Sequence edits to an antibody Fv modelled against ribosomal protein bS16

The target is small ribosomal subunit protein bS16 from Deinococcus radiodurans.

Target sequence: MVKIRLSRFGSAHNPHYRIVVADVRRPRDGGYIESLGHYDPRKTSENFLKIDVERANHWIAQGAQPTDTARRLLRSQGVKISKK

Starting Fv, with heavy (HC) and light (LC) chains each numbered sequentially: VH: DVQLQESGPSLVKPSQTLSLTCSVTGDSISRNYWSWIRKFPGNRLEYMGYVYGSKITGYNPSLKSRISITRDTSKNQYYLDLNSVTTEDTATYYCANLLDDYWGQGTLVTVSA VL: DIVLTQSPATLSVTPGNSVSLSCRASQSIYQFLHWYQQKSHESPRLLIKAASTRLSGIPSRFSGSGSGTDFTLSINSVETEDFGMYFCQQDLMFPPTFGGGTKLEIK

A model of the two together, with the target as the first chain:
């Protein structure tokens, strides 16, 4: 019952995301268990994508289900998960 | 209302394991994640880790393999075990949940020979 | 780990005057900076979340501002009940980390 998903912040013209581990039973608007990193899709700085690979691997091993977008980002940083 | 209360020894000898209990009332510990945070002399706060679900944990890397956080849903309690303590582990220990802003009153644990 | 540096370490103020407390992050944490108050012999209490969002029940004299790396907690017209420790905390990256604190004391 745990997902890894993007949590949007910023503005419509400058969106940013946190990559979070969330319990699907909690409301989306504030509840997450752990923040794994952040992502700037506009790539305005060298650190546009940051993922804690060890923590992500831990959660994947515990059965967390990444969304399609989160899976792609996690894999791009070396997280051990299969392609969909 | 949710209340958290720490219990355990106030004095532990170096090299021993520091063991604390957090008793939770007003919520089921199975529905949330539950943390330990400590405050050193000099007011430095350190997030130690959490337990979630049956066995999922997140630990501060600074504590490496010395830390274990577990729970017992039948008692609505969760626990801290910190192995191989030194005098640098002297601190006030809080059970807490930062997301929902739950804190126990804190318990001072002194590590001394 | 993301390091948070609070300044000043101690701030002496006469009740009724206003103060500002600084917290600086070692890297951008966007708005994911939170402010806590801890009075003597009490547990910490969350005042401001996400840099500027005051929690229910927190007096309007408390306000937060900033984003990225520089953050400020402002207290307008300090009251005697406001004296104590103030900590900033980030939760952008695990583990959450805290600043070293600012002690607000009577002048």
């Amino acid at each position: 019952m745990v997902k890894i998903r993007l949590s949007r912040f910023g503005s419509a013209h400058n969106p940013h995301y946190r990559i979070v581990v969330a319990d699907v039973r909690r409301p989306r608007d504030g509840g997450y268990i752990e923040s794994l990193g952040h992502y700037d899709p506009r790539k305005t700085s060298e650190n546009f994508l940051k993922i804690d690979v060890e923590r992500a691997n831990h959660w994947i091993a515990q059965g967390a289900q990444p969304t399609d977008t989160a899976r792609r980002l996690l894999r791009s940083q070396g997280v051990k998960i299969s392609k969909k | 209302d949710v209340q958290l209360q720490e219990s355990g020894p106030s004095l532990v000898k170096p090299s021993q394991t520091l063991s604390l209990t957090c008793s939770v009332t007003g919520d089921s510990i199975s529905r949330n994640y539950w943390s330990w945070i400590r405050k050193f002399p000099g007011n430095r706060l350190e997030y130690m880790g959490y337990v979630y679900g049956s066995k999922i944990t997140g630990y501060n890397p600074s504590l490496k393999s010395r830390i274990s956080i577990t729970r017992d849903t039948s008692k609505n309690q969760y626990y801290l075990d910190l192995n191989s303590v030194t005098t640098e582990d002297t601190a006030t220990y809080y059970c807490a949940n930062l997301l929902d802003d739950y804190w126990g009153q804190g318990t001072l644990v002194t590590v001394s020979a | 780990d993301i390091v948070l540096t609070q300044s000043p370490a101690t701030l002496s103020v006469t009740p009724g005057n206003s103060v500002s407390l600084s917290c600086r992050a070692s890297q951008s944490i966007y708005q994911f900076l939170h402010w806590y108050q801890q009075k003597s012999h009490e547990s910490p209490r969350l005042l401001i979340k996400a840099a500027s969002t005051r929690l229910s029940g927190i007096p309007s004299r408390f306000s937060g501002s900033g984003s990225g790396t520089d953050f400020t907690l402002s207290i307008n017209s300090v009251e005697t009940e406001d004296f104590g420790m103030y900590f900033c905390q980030q939760d952008l990256m695990f583990p959450p980390t805290f600043g070293g604190g600012t002690k607000l004391e009577i002048k």

All structures and effects on binding described here are computed predictions, not laboratory measurements.

The first mutant, HC G58K, ranks far lower than the starting design, which remains the baseline. The glycine only grazes target R55, and the mutant cannot be placed reliably on the target. A long, positive side chain may crowd or repel that arginine.

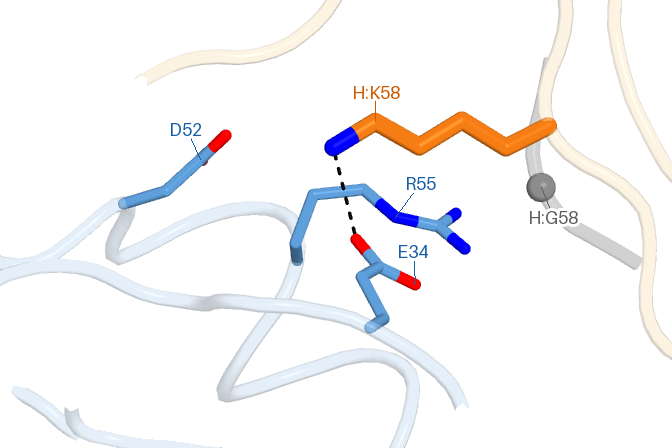
HC G58K with target E34, D52 and R55, with the old side chain in gray, the new one in orange and target residues in blue. These views use one predicted model apiece and draw its polar contacts as dashes; the description keeps to bonds found in a majority of the models.

HC D100N with LC F94D is predicted to be severely damaging. In the baseline, HC D100 forms a salt bridge with target R26, and LC F94 rests against target E34. The mutant's binding mode is uncertain, but losing a charge pair and bringing an acid near E34 could each contribute.

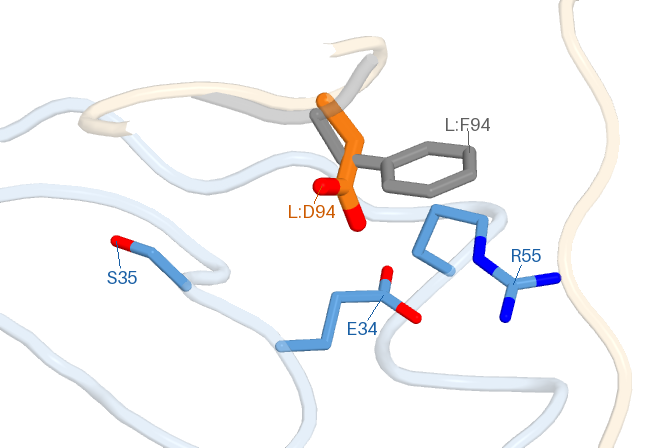
LC F94D, superimposed on the baseline pose, with target E34, S35 and R55.

Combining HC N32Y and LC L92E lowers predicted affinity. HC N32 originally hydrogen-bonds to target R26, while LC L92 lies against target R18 and H38 and bonds to S35 through its backbone. Without a dependable model of the new complex, the cause is unresolved.

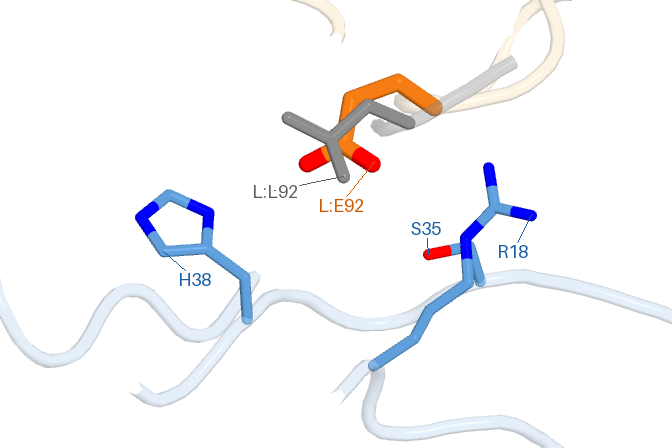
LC L92E with target R18, S35 and H38.

HC Y50E is expected to give a much weaker binder. The tyrosine contacts target I33 and W59 and hydrogen-bonds to E34 and R55. No reliable arrangement emerges for the mutant, but glutamate would plausibly cover the nonpolar surface poorly and repel target E34.

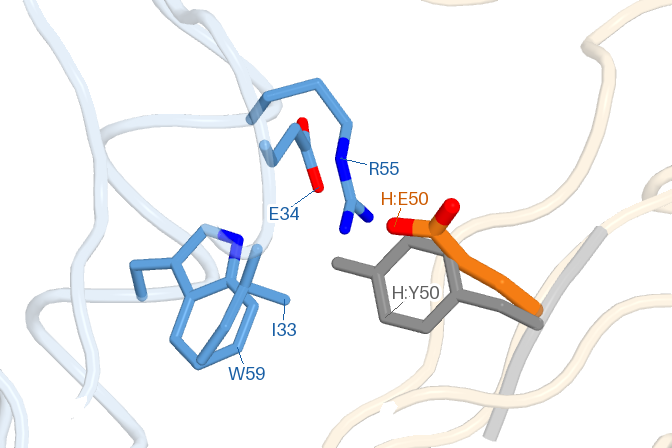
HC Y50E, superimposed on the baseline pose, with target I33, E34, R55 and W59.

The mutant carrying HC I56Y and LC L92Y outperforms the starting design in silico and becomes the baseline. HC Y56 keeps the contact with target W59 and exchanges Q62 for V2. LC Y92 retains the backbone bond to target S35, gains another to R18 and hydrogen-bonds to H38. Elsewhere, target R26 trades its bond to HC N32 for contacts with HC R31 and Y52, LC Q27 bonds to target K50, and HC Y50 loses target R55 and W59. With so much rearranged, neither edit can be credited alone.

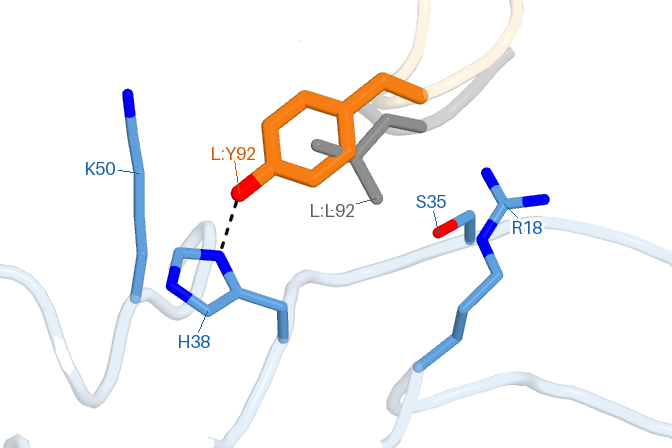
LC L92Y with target R18, S35, H38 and K50.

Adding HC Y33I and LC M93F is predicted to be advantageous, and both are carried forward. HC Y33 lies against target R26, Y32 and I33 and bonds to the Y32 backbone, whereas isoleucine merely brushes Y32 and I33. LC M93 contacts target K50 and D52, while phenylalanine covers L36, G37 and K50. LC D91 also regains a salt bridge with target R18, LC F94 reaches target R55, and LC Y30 leaves target H16. A flat ring may suit the strand surface around G37, which has no side chain, although the edits are not tested separately.

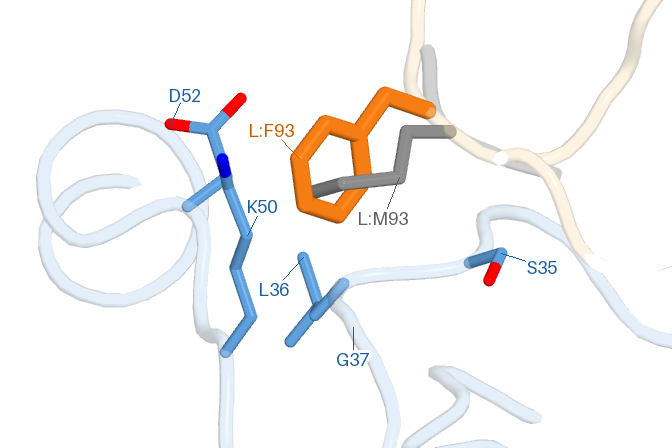
LC M93F with target S35, L36, G37, K50 and D52.

HC N32S with LC F94M ranks lower than this new baseline. Either residue at HC position 32 only skims target R26. At LC position 94, methionine keeps target E34 but loses R55, and HC Y50 no longer packs against E34, although the HC T57 backbone gains a bond to R55. Aromatic rings pair well with arginine, so loss of the phenylalanine is a plausible cause.

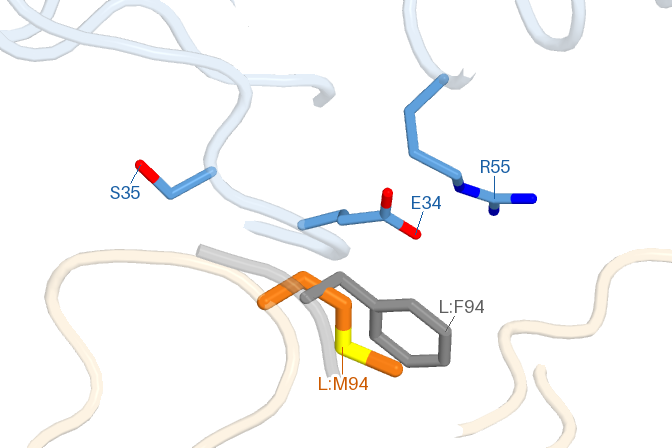
LC F94M with target E34, S35 and R55.

Predicted affinity is far lower for LC D91N with LC F93P. Asparagine gives up both the salt bridge and the backbone bond to target R18, bonding to target Y32 instead. Proline abandons the target L36, G37 and K50 patch and makes only glancing contact with S35 and D52. Lost charge pairing, lost packing and a constrained CDR-L3 backbone may all play a part.

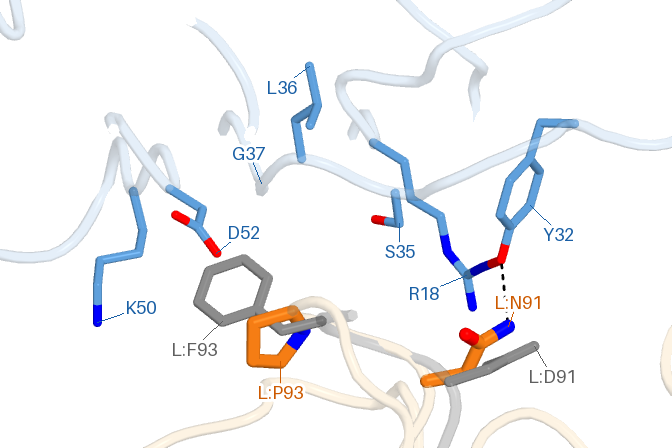
LC D91N and LC F93P with target R18, Y32, S35, L36, G37, K50 and D52.

HC Y52R with LC F32Q underperforms by a wide margin in silico. HC Y52 hydrogen-bonds to target D23 and nestles among D23, R26 and I33, while LC F32 contacts target F9 and R18. The mutant has no trustworthy placement. Both edits remove a packing ring, and the new arginine might also repel target R26.

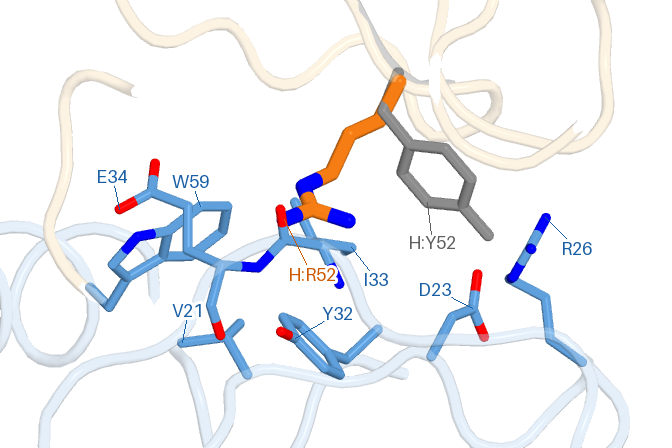
HC Y52R, superimposed on the baseline pose, with target residues including D23, R26 and I33.

The reversion LC Y92L ranks higher and becomes the baseline. Leucine keeps the backbone bond to target S35 and lies against G37 and H38, giving up the hydrogen bonds to R18 and H38. LC Y30 shifts from target F9 toward N47 and loses its bond to H38, LC Q27 releases target K50, and HC L99 meets target Y32. The smaller nonpolar side chain may let the surrounding loops settle better, despite making fewer hydrogen bonds itself.

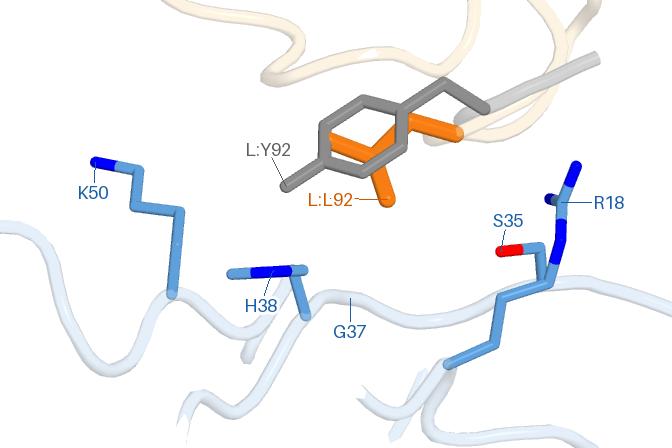
LC Y92L with target R18, S35, G37, H38 and K50.

HC Y52F with LC D91N is expected to be a weaker binder. Phenylalanine stays against target D23 and I33 but loses the hydrogen bond to D23 and the contact with R26. Asparagine hydrogen-bonds to target R18 and Y32 but cannot form the salt bridge. Both edits roughly preserve shape, which suggests that the hydroxyl, the negative charge or both matter.

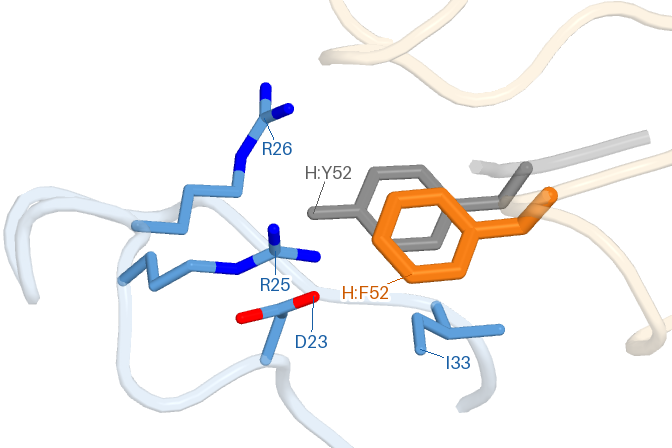
HC Y52F with target D23, R25, R26 and I33.

Together, HC Y56L and LC F93Y are predicted to be damaging. Leucine retains target W59 but not V2. The new tyrosine keeps target G37 and K50, but leaves L36 and D52 and hydrogen-bonds to H38. Its hydroxyl may draw the ring out of a better position, though the HC edit could share responsibility.

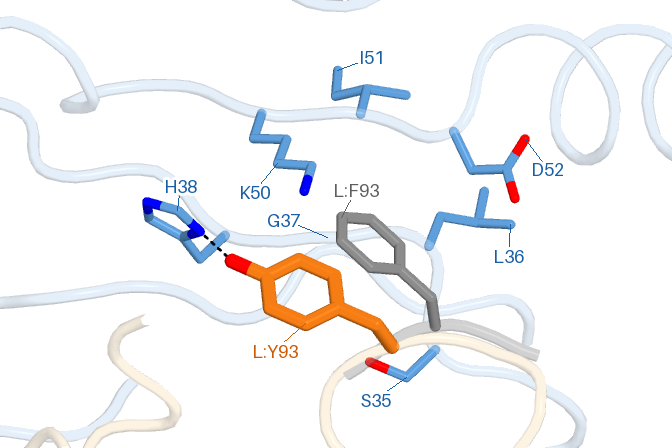
LC F93Y with target residues including L36, G37, H38, K50 and D52.

The HC Y50W and HC Y52I mutant ranks far below the baseline. Tryptophan contacts target I33 and W59 but loses the packing and hydrogen bond with E34. Isoleucine stays beside target D23 and I33 without bonding to D23 or reaching R26, and LC F94 loses target R55. Nonpolar contact seems a poor substitute for tyrosines that also bond to the target's acids.

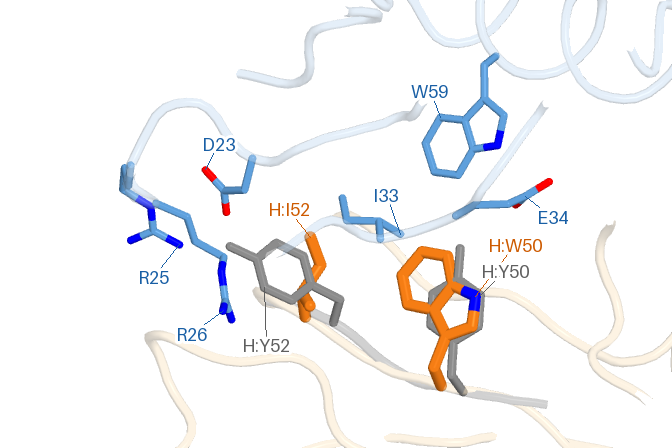
HC Y50W and HC Y52I with target D23, R25, R26, I33, E34 and W59.

LC L92E, now on its own, underperforms in silico. Glutamate preserves the leucine's contacts and adds a salt bridge to target R18 and hydrogen bonds to S35 and H38, so the local contacts do not explain the result. Partly burying a charge may be costly. HC L99 also loses target Y32 and LC Y30 loses target N47, contacts likewise absent with tyrosine at LC position 92.

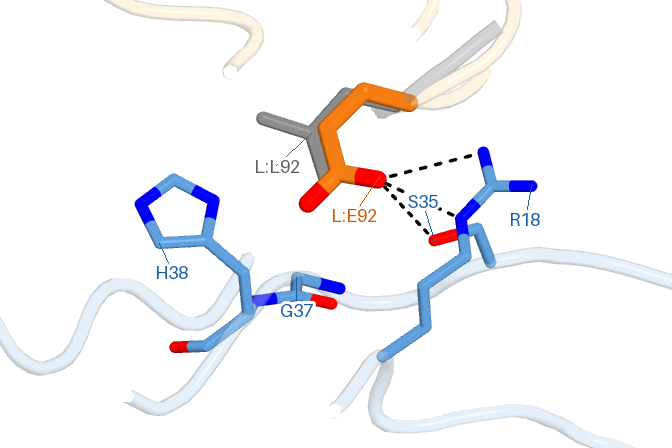
LC L92E with target R18, S35, G37 and H38.

HC S30T with HC Y56I leaves predicted affinity about the same, and the baseline is kept. Neither residue at HC position 30 engages the target steadily. Isoleucine at HC position 56 holds target W59 and exchanges V2 for I33, suggesting that tyrosine is not essential in this background.

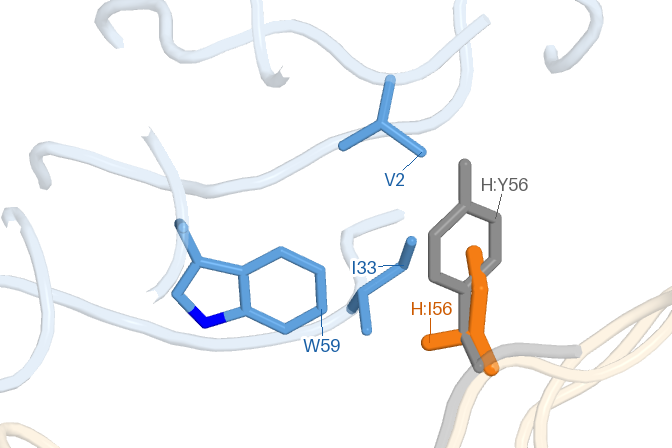
HC Y56I with target V2, I33 and W59.

LC P96Q is predicted to be tolerated, with no clear gain, and is not adopted. Neither proline nor glutamine makes lasting contact with the target, consistent with the neutral outcome.

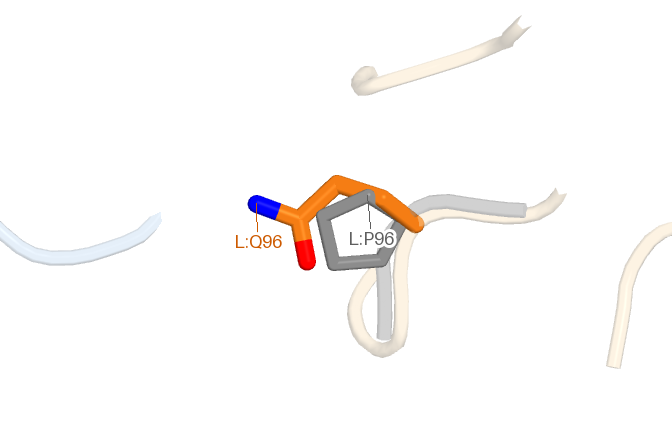
LC P96Q, with no target residue near enough to be drawn.

HC N32R ranks about level with the baseline, which again stands. Asparagine has only marginal contact with target R26, and arginine finds no stable partner. The position appears to contribute little here.

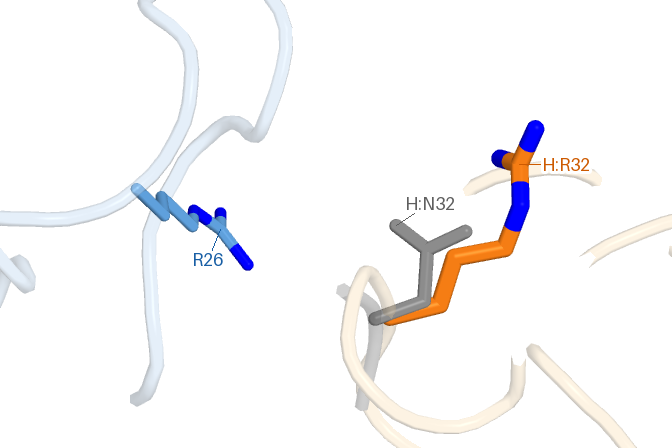
HC N32R with target R26.

The best design overall is the baseline reached with the LC Y92L reversion. It differs from the start by HC Y33I, HC I56Y and LC M93F, ranks far higher, and has a confidently predicted interface.

Final sequence: VH: DVQLQESGPSLVKPSQTLSLTCSVTGDSISRNIWSWIRKFPGNRLEYMGYVYGSKYTGYNPSLKSRISITRDTSKNQYYLDLNSVTTEDTATYYCANLLDDYWGQGTLVTVSA VL: DIVLTQSPATLSVTPGNSVSLSCRASQSIYQFLHWYQQKSHESPRLLIKAASTRLSGIPSRFSGSGSGTDFTLSINSVETEDFGMYFCQQDLFFPPTFGGGTKLEIK

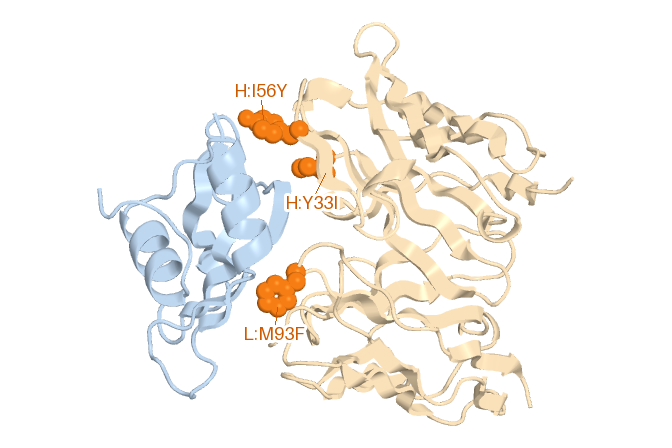
The final complex, with the target in pale blue, the binder in pale orange and side chains that differ from the start as orange spheres.

For this target, the predictions favor an interface carried largely by CDR-H2 and CDR-L3. Tyrosines at HC positions 50 and 52 pack around target I33 while bonding to E34 and D23, respectively. HC position 56 suits a bulky side chain against target W59, with tyrosine and isoleucine both apparently acceptable. On the LC, the preferred pattern is aspartate at 91 for target R18, leucine at 92 beside target G37 and H38, phenylalanine at 93 over target L36, G37 and K50, and phenylalanine at 94 against target E34 and R55. HC I33 and L99 and LC Y30 and F32 supply further packing. Many of these preferences rest on paired edits and are therefore tentative.

Single edits argue most directly against lysine at HC position 58, glutamate at HC position 50, and glutamate or tyrosine at LC position 92, whereas the changes tried at HC position 30 and LC position 96 seem to matter little. More broadly, the predictions disfavor stripping the central tyrosines of their hydroxyls, neutralizing the partner of target R18, or adding polar contacts at the expense of nearby packing.